Substitutions in a minibinder against a TlpA family protein disulfide reductase

The target is a TlpA family protein disulfide reductase from a Flavobacteriales bacterium.

Target sequence: MTRGRPAPELKVARWVDADGHPTGPQTFAQRKGLFKVVFCFQAWCQGCHSMGFPALKKLVEALQGEGRVSFLAIQTVFEGRAENTWEAMLKVQKEYGLGIPFGHDVAEEGEFPHTMIEFGTGGTPWFLLIDQQDRLVFGNFHLDTEKAIAFIRGTLEEPGA

Starting binder sequence: SKRANQLMAVRYLVKKFAMRGEYDIIANPEKLLEIAKEEFPLVAKDMTLEELKEFSEIVVKEL

This is the structural model for those sequences.
């Protein structure tokens, strides 16, 4: 992973907290000084279920107890609007039981979600890693979980992070 | 904006085809434009070949 560029702020308006209760917008400003892992998915997305969430689960299990890594999942709805609903997102959160907030980023027909545009994602599944200085240091369909865990842990040991 | 959404449509397609190893499609702007208009008709309806070539060049640098 290489040194990144300044990350845009999240502009997702509709969220539930780790327990599935509606909550206000979640932002990187609220997570200043933490390492952030953002996972983008759609409820109907087979790759999200077969590869994305299993990889996210490994990251959460390895790092959430650390307390200096924040995890967010965002449903970036750019297709299948009748299937990739707010309610479907809530079911996915409950299905995986990861104890992390979930956001719903849906665009009007003829537009892409803010998260996709601002971060240049390639669809779903998509992983974004944002370091303690709010730099976007990784974005891709695939994440080598062991390398990602080692990289993130390495950033936690650096002074001034 | 209209430009940001058009760029995103091209980004999605180019990254998808690159992941599949289908670089001949990426190198064919007329075909990419046809696909963009089929998959994202509202986003791409007024997109010109010149605009698609511009967007494709931007996205290829992201690969």
């Amino acid at each position: 992973m290489t040194r990144g560029r300044p990350a845009p702020e999240l502009k997702v308006a509709r969220w539930v907290d780790a327990d599935g209760h509606p909550t206000g917008p979640q932002t990187f400003a609220q997570r200043k000084g933490l390492f952030k892992v953002v996972f983008c998915f759609q409820a109907w997305c087979q790759g999200c279920h077969s590869m994305g969430f299993p990889a996210l689960k490994k990251l959460v299990e390895a790092l959430q107890g650390e307390g200096r890594v924040s995890f967010l999942a965002i449903q970036t709805v750019f297709e299948g609007r009748a299937e990739n609903t707010w309610e479907a997102m809530l079911k996915v959160q409950k299905e995986y039981g990861l104890g992390i907030p979930f956001g719903h980023d849906v665009a009007e027909e003829g537009e892409f979600p803010h998260t996709m545009i601002e971060f240049g994602t390639g669809g779903t599944p998509w992983f974004l890693l944002i370091d303690q200085q709010d730099r976007l240091v990784f974005g891709n369909f695939h994440l080598d979980t062991e390398k990602a865990i080692a990289f993130i842990r390495g950033t936690l040991e650096e002074p001034g992070a | 904006s209209k430009r940001a959404n058009q760029l995103m449509a091209v980004r999605y397609l180019v990254k998808k085809f690159a992941m599949r190893g289908e670089y001949d499609i990426i190198a064919n702007p007329e075909k990419l434009l046809e696909i963009a208009k089929e998959e994202f008709p509202l986003v791409a309806k007024d997109m010109t070949l010149e605009e698609l070539k511009e967007f494709s060049e931007i996205v290829v640098k992201e690969l």

All structures and binding effects here are predictions from computer-built complexes, not measurements.

1. In terms of predicted binding, asparagine 5 to aspartate with phenylalanine 40 to isoleucine is a large step backward from the starting design, our first baseline. Originally, binder Asn5 touches target Glu111 and hydrogen-bonds to the target Phe112 backbone, while binder Phe40 rests against Phe112. The mutant cannot be placed reliably. A negative charge beside Glu111 and the loss of an aromatic partner for Phe112 are both plausible causes.

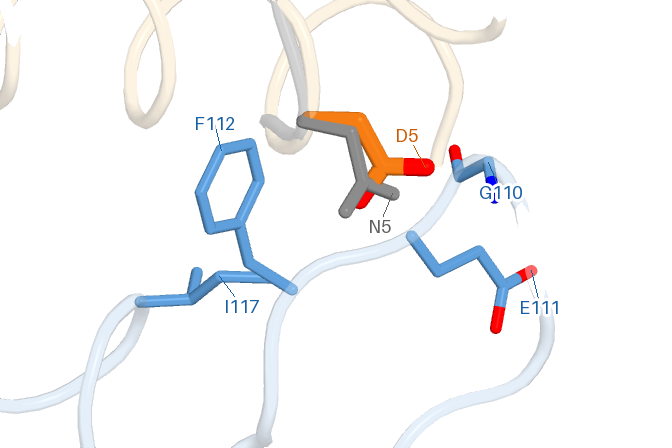
Asparagine 5 to aspartate laid onto the earlier pose near target Glu111 and Phe112, with the old side chain gray, the new one orange and target residues blue. Dashes in these pictures mark polar contacts in a single prediction; some don't hold up in repeat predictions, and the text doesn't count them.

2. In simulations of the complex, the arginine 11 to serine mutant binds about as favorably as the baseline. Binder Arg11 lies against target Gly120, whereas serine makes no lasting contact. Binder Met8 picks up Gly120 and binder Asn5 adds contact with target Phe112, which may compensate. The baseline keeps arginine.

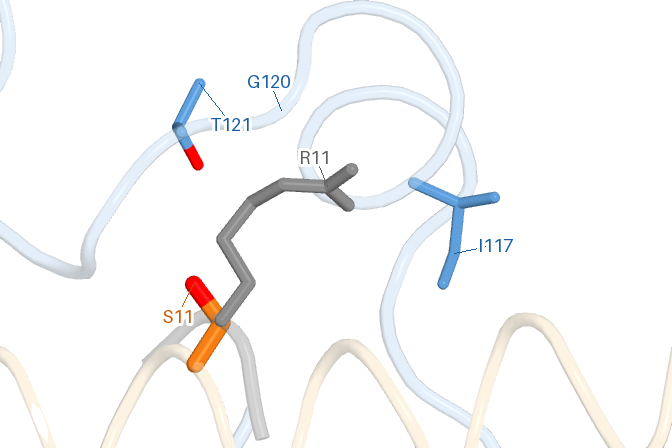
Arginine 11 to serine, with target Ile117, Gly120 and Thr121.

3. For alanine 9 to glutamine with phenylalanine 40 to serine, the predicted effect on binding is strongly unfavorable. Binder Ala9 and Phe40 both touch target Phe112 in the baseline, and the mutant has no dependable binding position. Surrounding that ring with polar side chains probably removes useful hydrophobic contact, though the two substitutions cannot be separated.

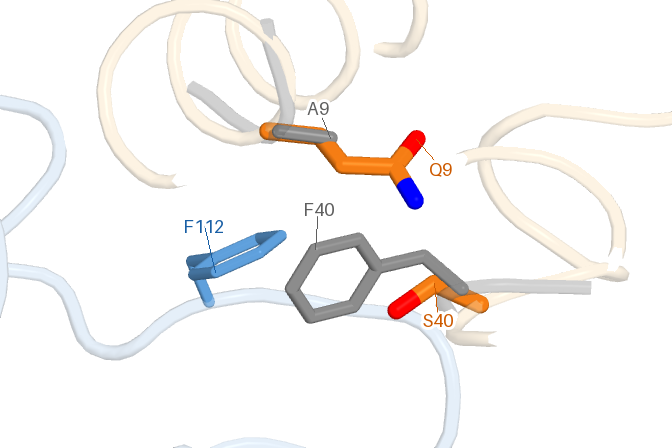
Alanine 9 to glutamine and phenylalanine 40 to serine, with target Phe112.

4. Arginine 11 to leucine is a step backward in predicted binding. Leucine still touches target Gly120, and the binder even adds contacts, from Asn5 and Val43 to target Phe112 and from Lys15 to target Trp126. The contacts do not explain the loss, and since serine is tolerated, the missing charge alone is an unlikely cause.

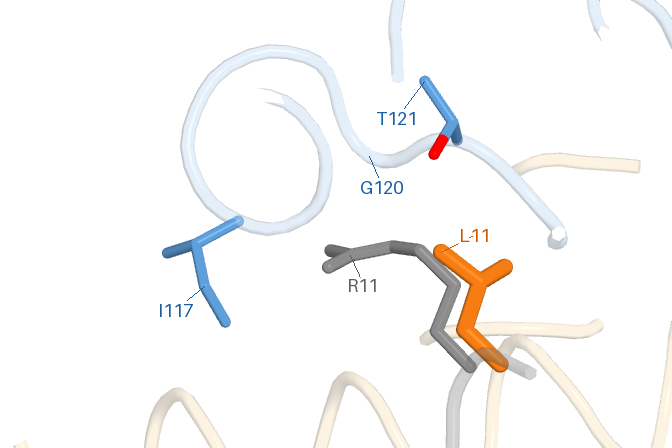
Arginine 11 to leucine, with target Ile117, Gly120 and Thr121.

5. The mutant combining alanine 9 to threonine and lysine 15 to leucine binds far less favorably than the baseline in simulation. No trustworthy complex emerges. Leucine cannot make the hydrogen bond that binder Lys15 donates to the target Gly120 backbone, and branched threonine may crowd target Phe112 where alanine fits. Either could be responsible.

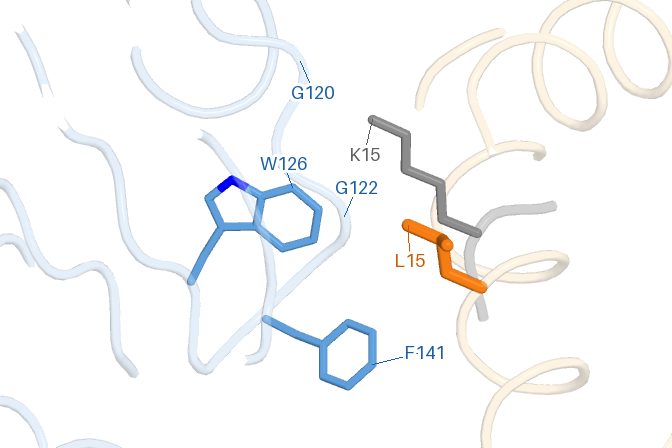
Lysine 15 to leucine, with target Gly120, Gly122, Trp126 and Phe141.

6. The computed verdict on lysine 15 to asparagine with leucine 42 to isoleucine is favorable. Binder position 15 trades its hydrogen bond to target Gly120 for contact with target Gly122 and Trp126. Binder Arg11 takes over that backbone bond and reaches target Thr121, while binder Ala4 meets target Ile117. Binder Ile42 touches target Glu109 and Gly110, as leucine does. The shorter polar residue at 15 may suit this glycine-rich loop, but the credit belongs to the pair, and both substitutions enter the baseline.

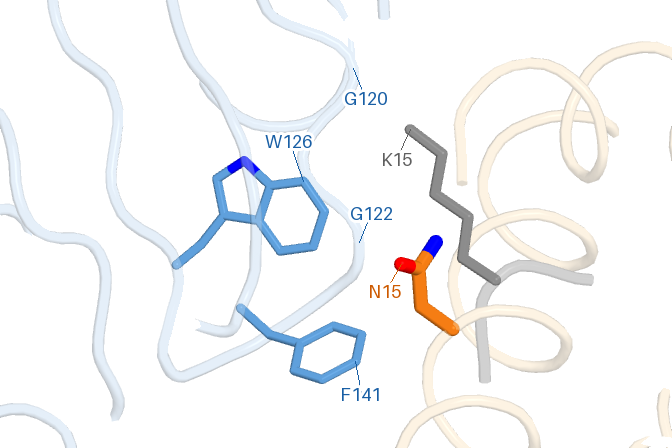
Lysine 15 to asparagine, with target Gly120, Gly122, Trp126 and Phe141.

7. For predicted binding, tyrosine 12 to serine is a setback. The ring of binder Tyr12 lies against target Phe78 and Gly123, while serine only grazes Phe78 and Gly122. Elsewhere, binder Met19 gains target Met51 and Pro125, binder Phe40 gains Phe78, and binder Asn5 loses target Glu111. Serine is probably too short to fill the space beside Phe78.

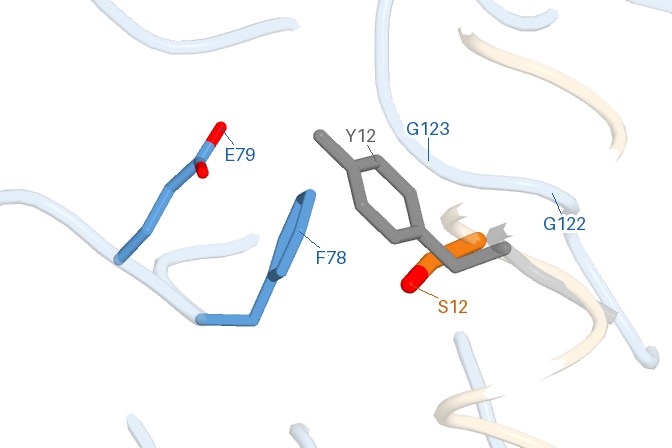
Tyrosine 12 to serine, with target Phe78, Glu79, Gly122 and Gly123.

8. In the modelled complex, the asparagine 5 to glutamine mutant binds about as well as the baseline. The longer amide keeps the contacts with target Glu111 and Phe112, including the backbone hydrogen bond, which may explain the tolerance. Binder Val43 gains Glu111, but binder Ala4 loses target Ile117, binder Ile42 loses target Glu109, and binder Arg11 loses its hydrogen bond. Asparagine stays.

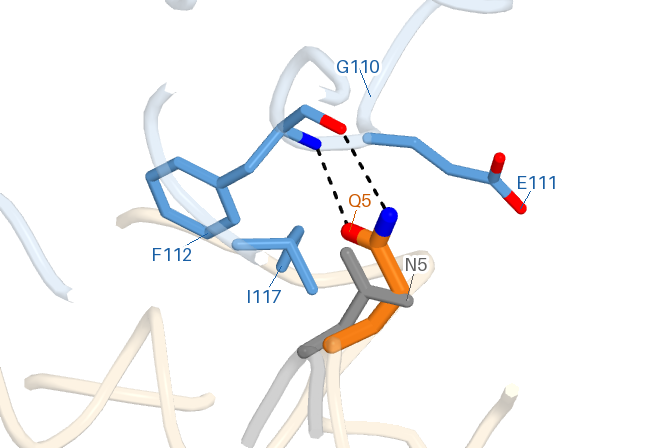
Asparagine 5 to glutamine, with target Gly110, Glu111, Phe112 and Ile117.

9. Methionine 8 to valine with tyrosine 12 to glutamate gets a favorable prediction. Binder Val8 covers the same hydrophobic patch as methionine, target Phe112, Met116 and Ile117, with a more compact side chain. Binder Glu12 keeps target Phe78 and exchanges target Gly123 for Gly122; its methylene groups may provide reach that serine lacks. Binder Phe40 also gains Phe78, although binder Ala4 loses Ile117 and binder Arg11 loses its hydrogen bond. Neither substitution is isolated, and both are carried forward.

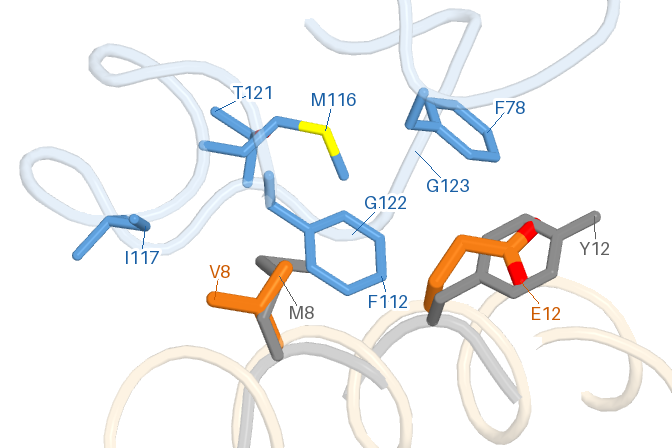
Methionine 8 to valine and tyrosine 12 to glutamate, with target Phe78, Phe112, Met116, Ile117 and Gly122.

10. In terms of expected binding, alanine 4 to isoleucine improves on the baseline. Both side chains only brush target Ile117, so direct contact does not explain the gain. Binder Glu12 now reaches target Met116 and binder Ala18 meets target Phe141, while binder Asn5 loses target Glu111 and its hydrogen bond to target Phe112. A small shift in how the first helix sits may be involved. Ile4 joins the baseline.

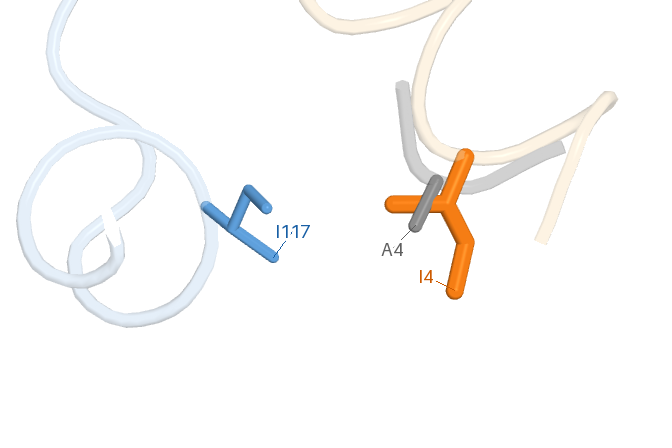
Alanine 4 to isoleucine, with target Ile117.

11. Simulated with the target, the mutant carrying asparagine 5 to methionine and methionine 19 to lysine binds much less favorably than the baseline. Its placement is too uncertain to read contacts from. In the baseline, binder Asn5 touches target Phe112, and binder Met19 sits against target Met51, Pro125 and Phe141. A charge on that nonpolar patch is likely costly, though position 5 may contribute.

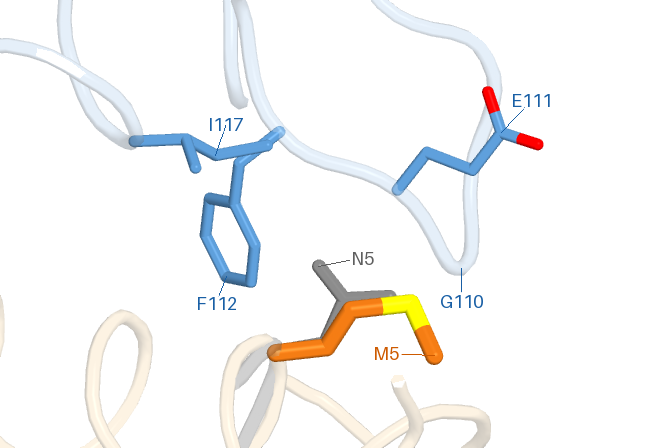
Asparagine 5 to methionine laid onto the earlier pose, with target Glu111, Phe112 and Ile117.

12. The prediction for alanine 9 to methionine with alanine 18 to lysine is unfavorable. Binder Met9 still contacts target Phe112, but binder Lys18 makes only glancing contact with target Phe141, which alanine sits against. Small side chains may let the helix lie closer to both rings, although the loss could come from either site.

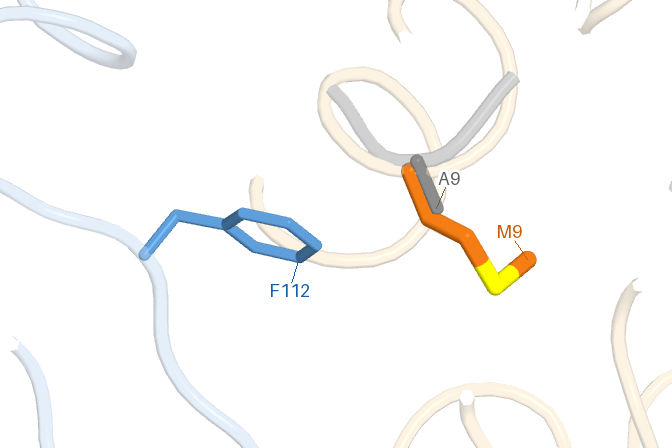
Alanine 9 to methionine, with target Phe112.

13. Valine 8 to isoleucine with methionine 19 to tyrosine is a major step backward in predicted binding, leaving no credible bound arrangement. Binder Val8 normally meets target Phe112, Met116 and Ile117, a patch that also accommodates methionine, so size alone is a weak explanation there. A rigid tyrosine may fit poorly where flexible binder Met19 meets target Met51, Pro125 and Phe141, but this pair cannot establish that.

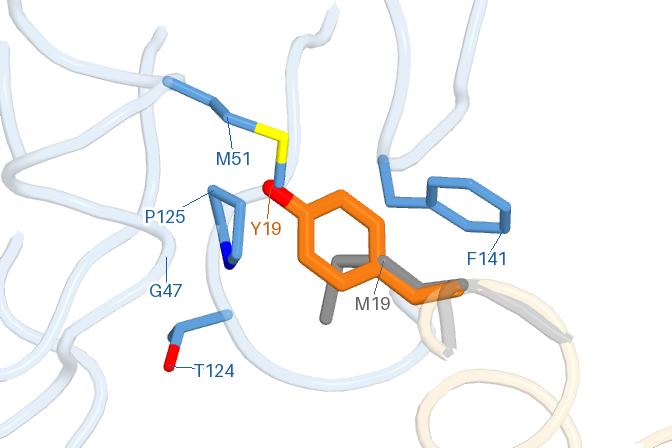
Methionine 19 to tyrosine laid onto the earlier pose, with target Met51, Pro125 and Phe141.

14. In simulation, the mutant with arginine 11 to phenylalanine and alanine 18 to isoleucine binds far more poorly than the baseline. Binder Arg11 runs along target Gly120 and Gly122, and binder Ala18 touches target Phe141; the mutant yields no reliable complex. Exposed loop backbone may suit a bulky hydrophobe poorly, consistent with the leucine result, and isoleucine could crowd Phe141.

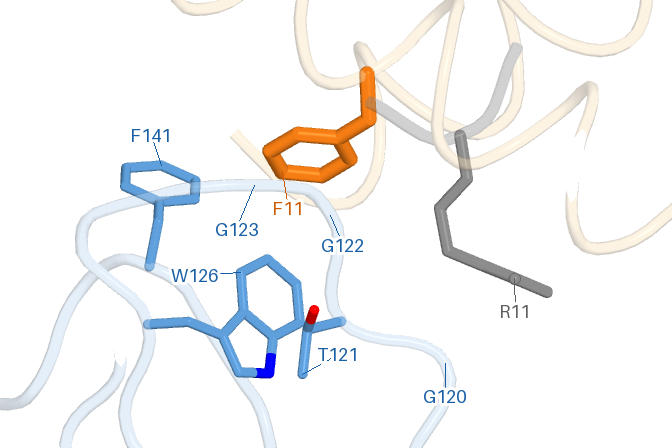
Arginine 11 to phenylalanine, with target Gly120, Thr121, Gly122 and Trp126.

15. The computed effect of arginine 11 to glutamine with methionine 19 to tryptophan is strongly unfavorable. The model cannot say with confidence where this binder sits. The substitutions replace the residues facing target Gly120 and Gly122 and the target's Met51, Pro125 and Phe141 patch. Because binder position 11 tolerates serine in an earlier baseline, the bulky tryptophan is the likelier suspect.

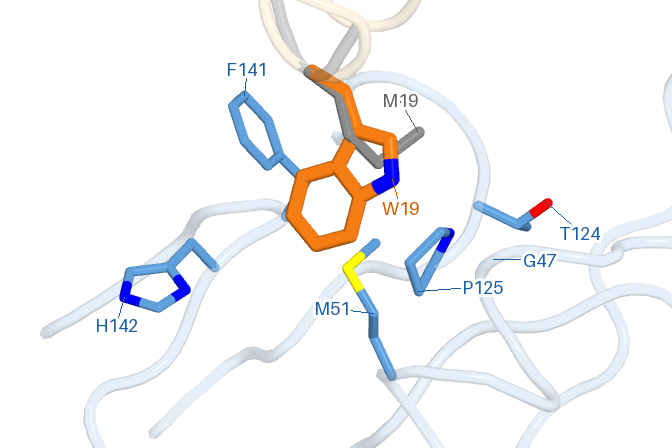
Methionine 19 to tryptophan laid onto the earlier pose, with target Met51, Pro125, Phe141 and His142.

16. As for predicted binding, isoleucine 42 to valine with valine 43 to isoleucine falls behind the baseline. Binder Val42 keeps target Gly110 but no longer reaches target Glu109, while binder Ile43 touches target Gly110 and Phe112 just as valine does. The lost reach at 42 may matter, or the extra bulk at 43 may fit less well.

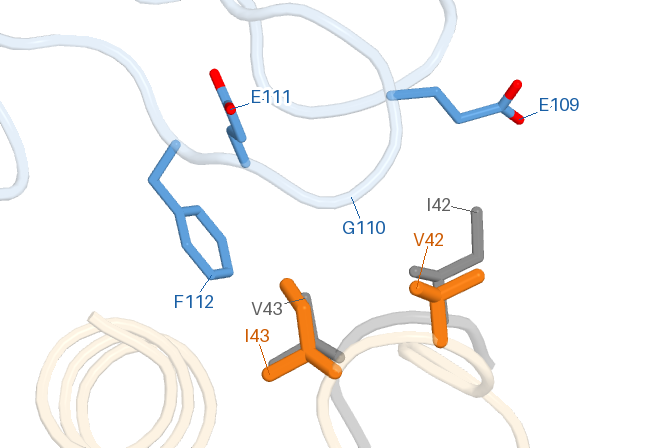
Isoleucine 42 to valine and valine 43 to isoleucine, with target Glu109, Gly110, Glu111 and Phe112.

17. With arginine 11 to threonine and methionine 19 to lysine, the modelled mutant binds much less favorably than the baseline. No convincing complex forms to compare with the contacts of binder Arg11 at the target's glycine loop or binder Met19 at target Met51, Pro125 and Phe141. Lysine 19 has now fared badly with different partners, which strengthens the suspicion that this patch resists charge without proving it.

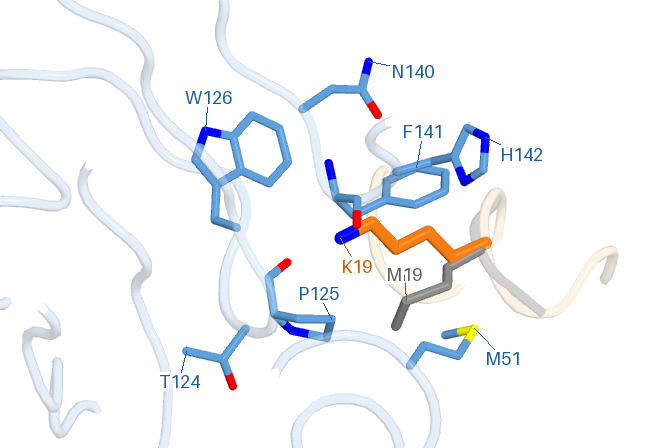
Methionine 19 to lysine laid onto the earlier pose, with target Met51, Pro125, Trp126 and Phe141.

18. For glutamate 12 to tyrosine with isoleucine 42 to lysine, the predicted call is unfavorable. Binder Glu12 touches target Phe78, Met116 and Gly122, close to the like charge of target Glu79. Tyrosine removes that possible repulsion and touches Phe78 and target Gly123. Binder Lys42 keeps target Glu109 and Gly110 and adds a salt bridge to Glu109. However, binder Ala18 loses target Phe141 and binder Phe40 loses Phe78, so poorer overall fit may outweigh the better charge pairing.

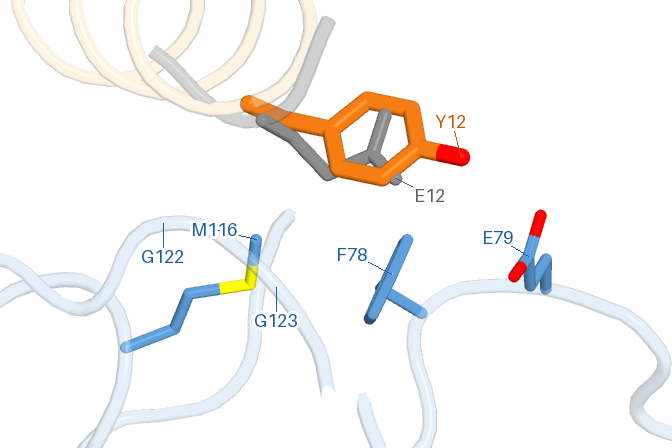
Glutamate 12 to tyrosine, with target Phe78, Glu79, Met116, Gly122 and Gly123.

The best design overall is mutant 10, which carries Ile4, Val8, Glu12, Asn15 and Ile42. It is predicted to bind far better than the starting design, with a confidently modelled interface.

Final binder sequence: SKRINQLVAVRELVNKFAMRGEYDIIANPEKLLEIAKEEFPIVAKDMTLEELKEFSEIVVKEL

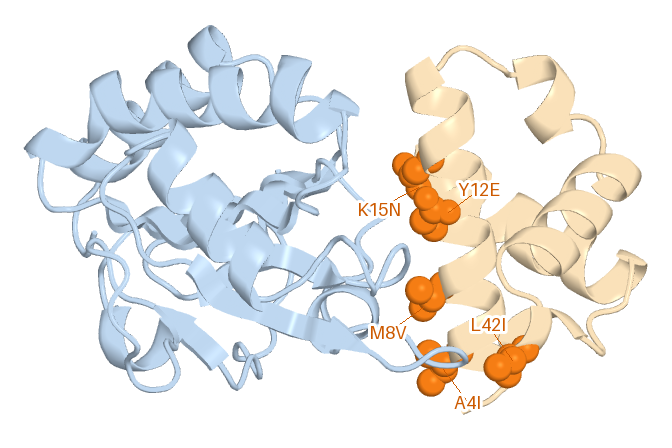
The final complex, with the target pale blue, the binder pale orange and side chains that differ from the start as orange spheres.

The predictions favor a binder that covers two nonpolar patches on this target. Around target Phe112, Met116 and Ile117, they favor a compact hydrophobic Val8, a small Ala9, an aromatic Phe40 that also reaches target Phe78, and Val43, with an amide at binder position 5. At target Met51, Pro125 and Phe141, they favor flexible, nonpolar binder Met19, with small Ala18 beside Phe141.

Between the patches, the target's glycine-rich loop suits polar binder residues: Arg11, Asn15, and Glu12, which is long enough to reach Phe78. Binder Ile42 covers target Glu109 and Gly110, and binder Ile4 helps despite little direct contact.

The predictions argue against leucine at binder position 11 and serine at 12. More tentatively, because the evidence comes from paired substitutions, they argue against lysine or large aromatics at 19, larger residues at 9 and 18, and replacing Phe40. A new salt bridge is no guarantee of better predicted binding when contacts elsewhere are lost.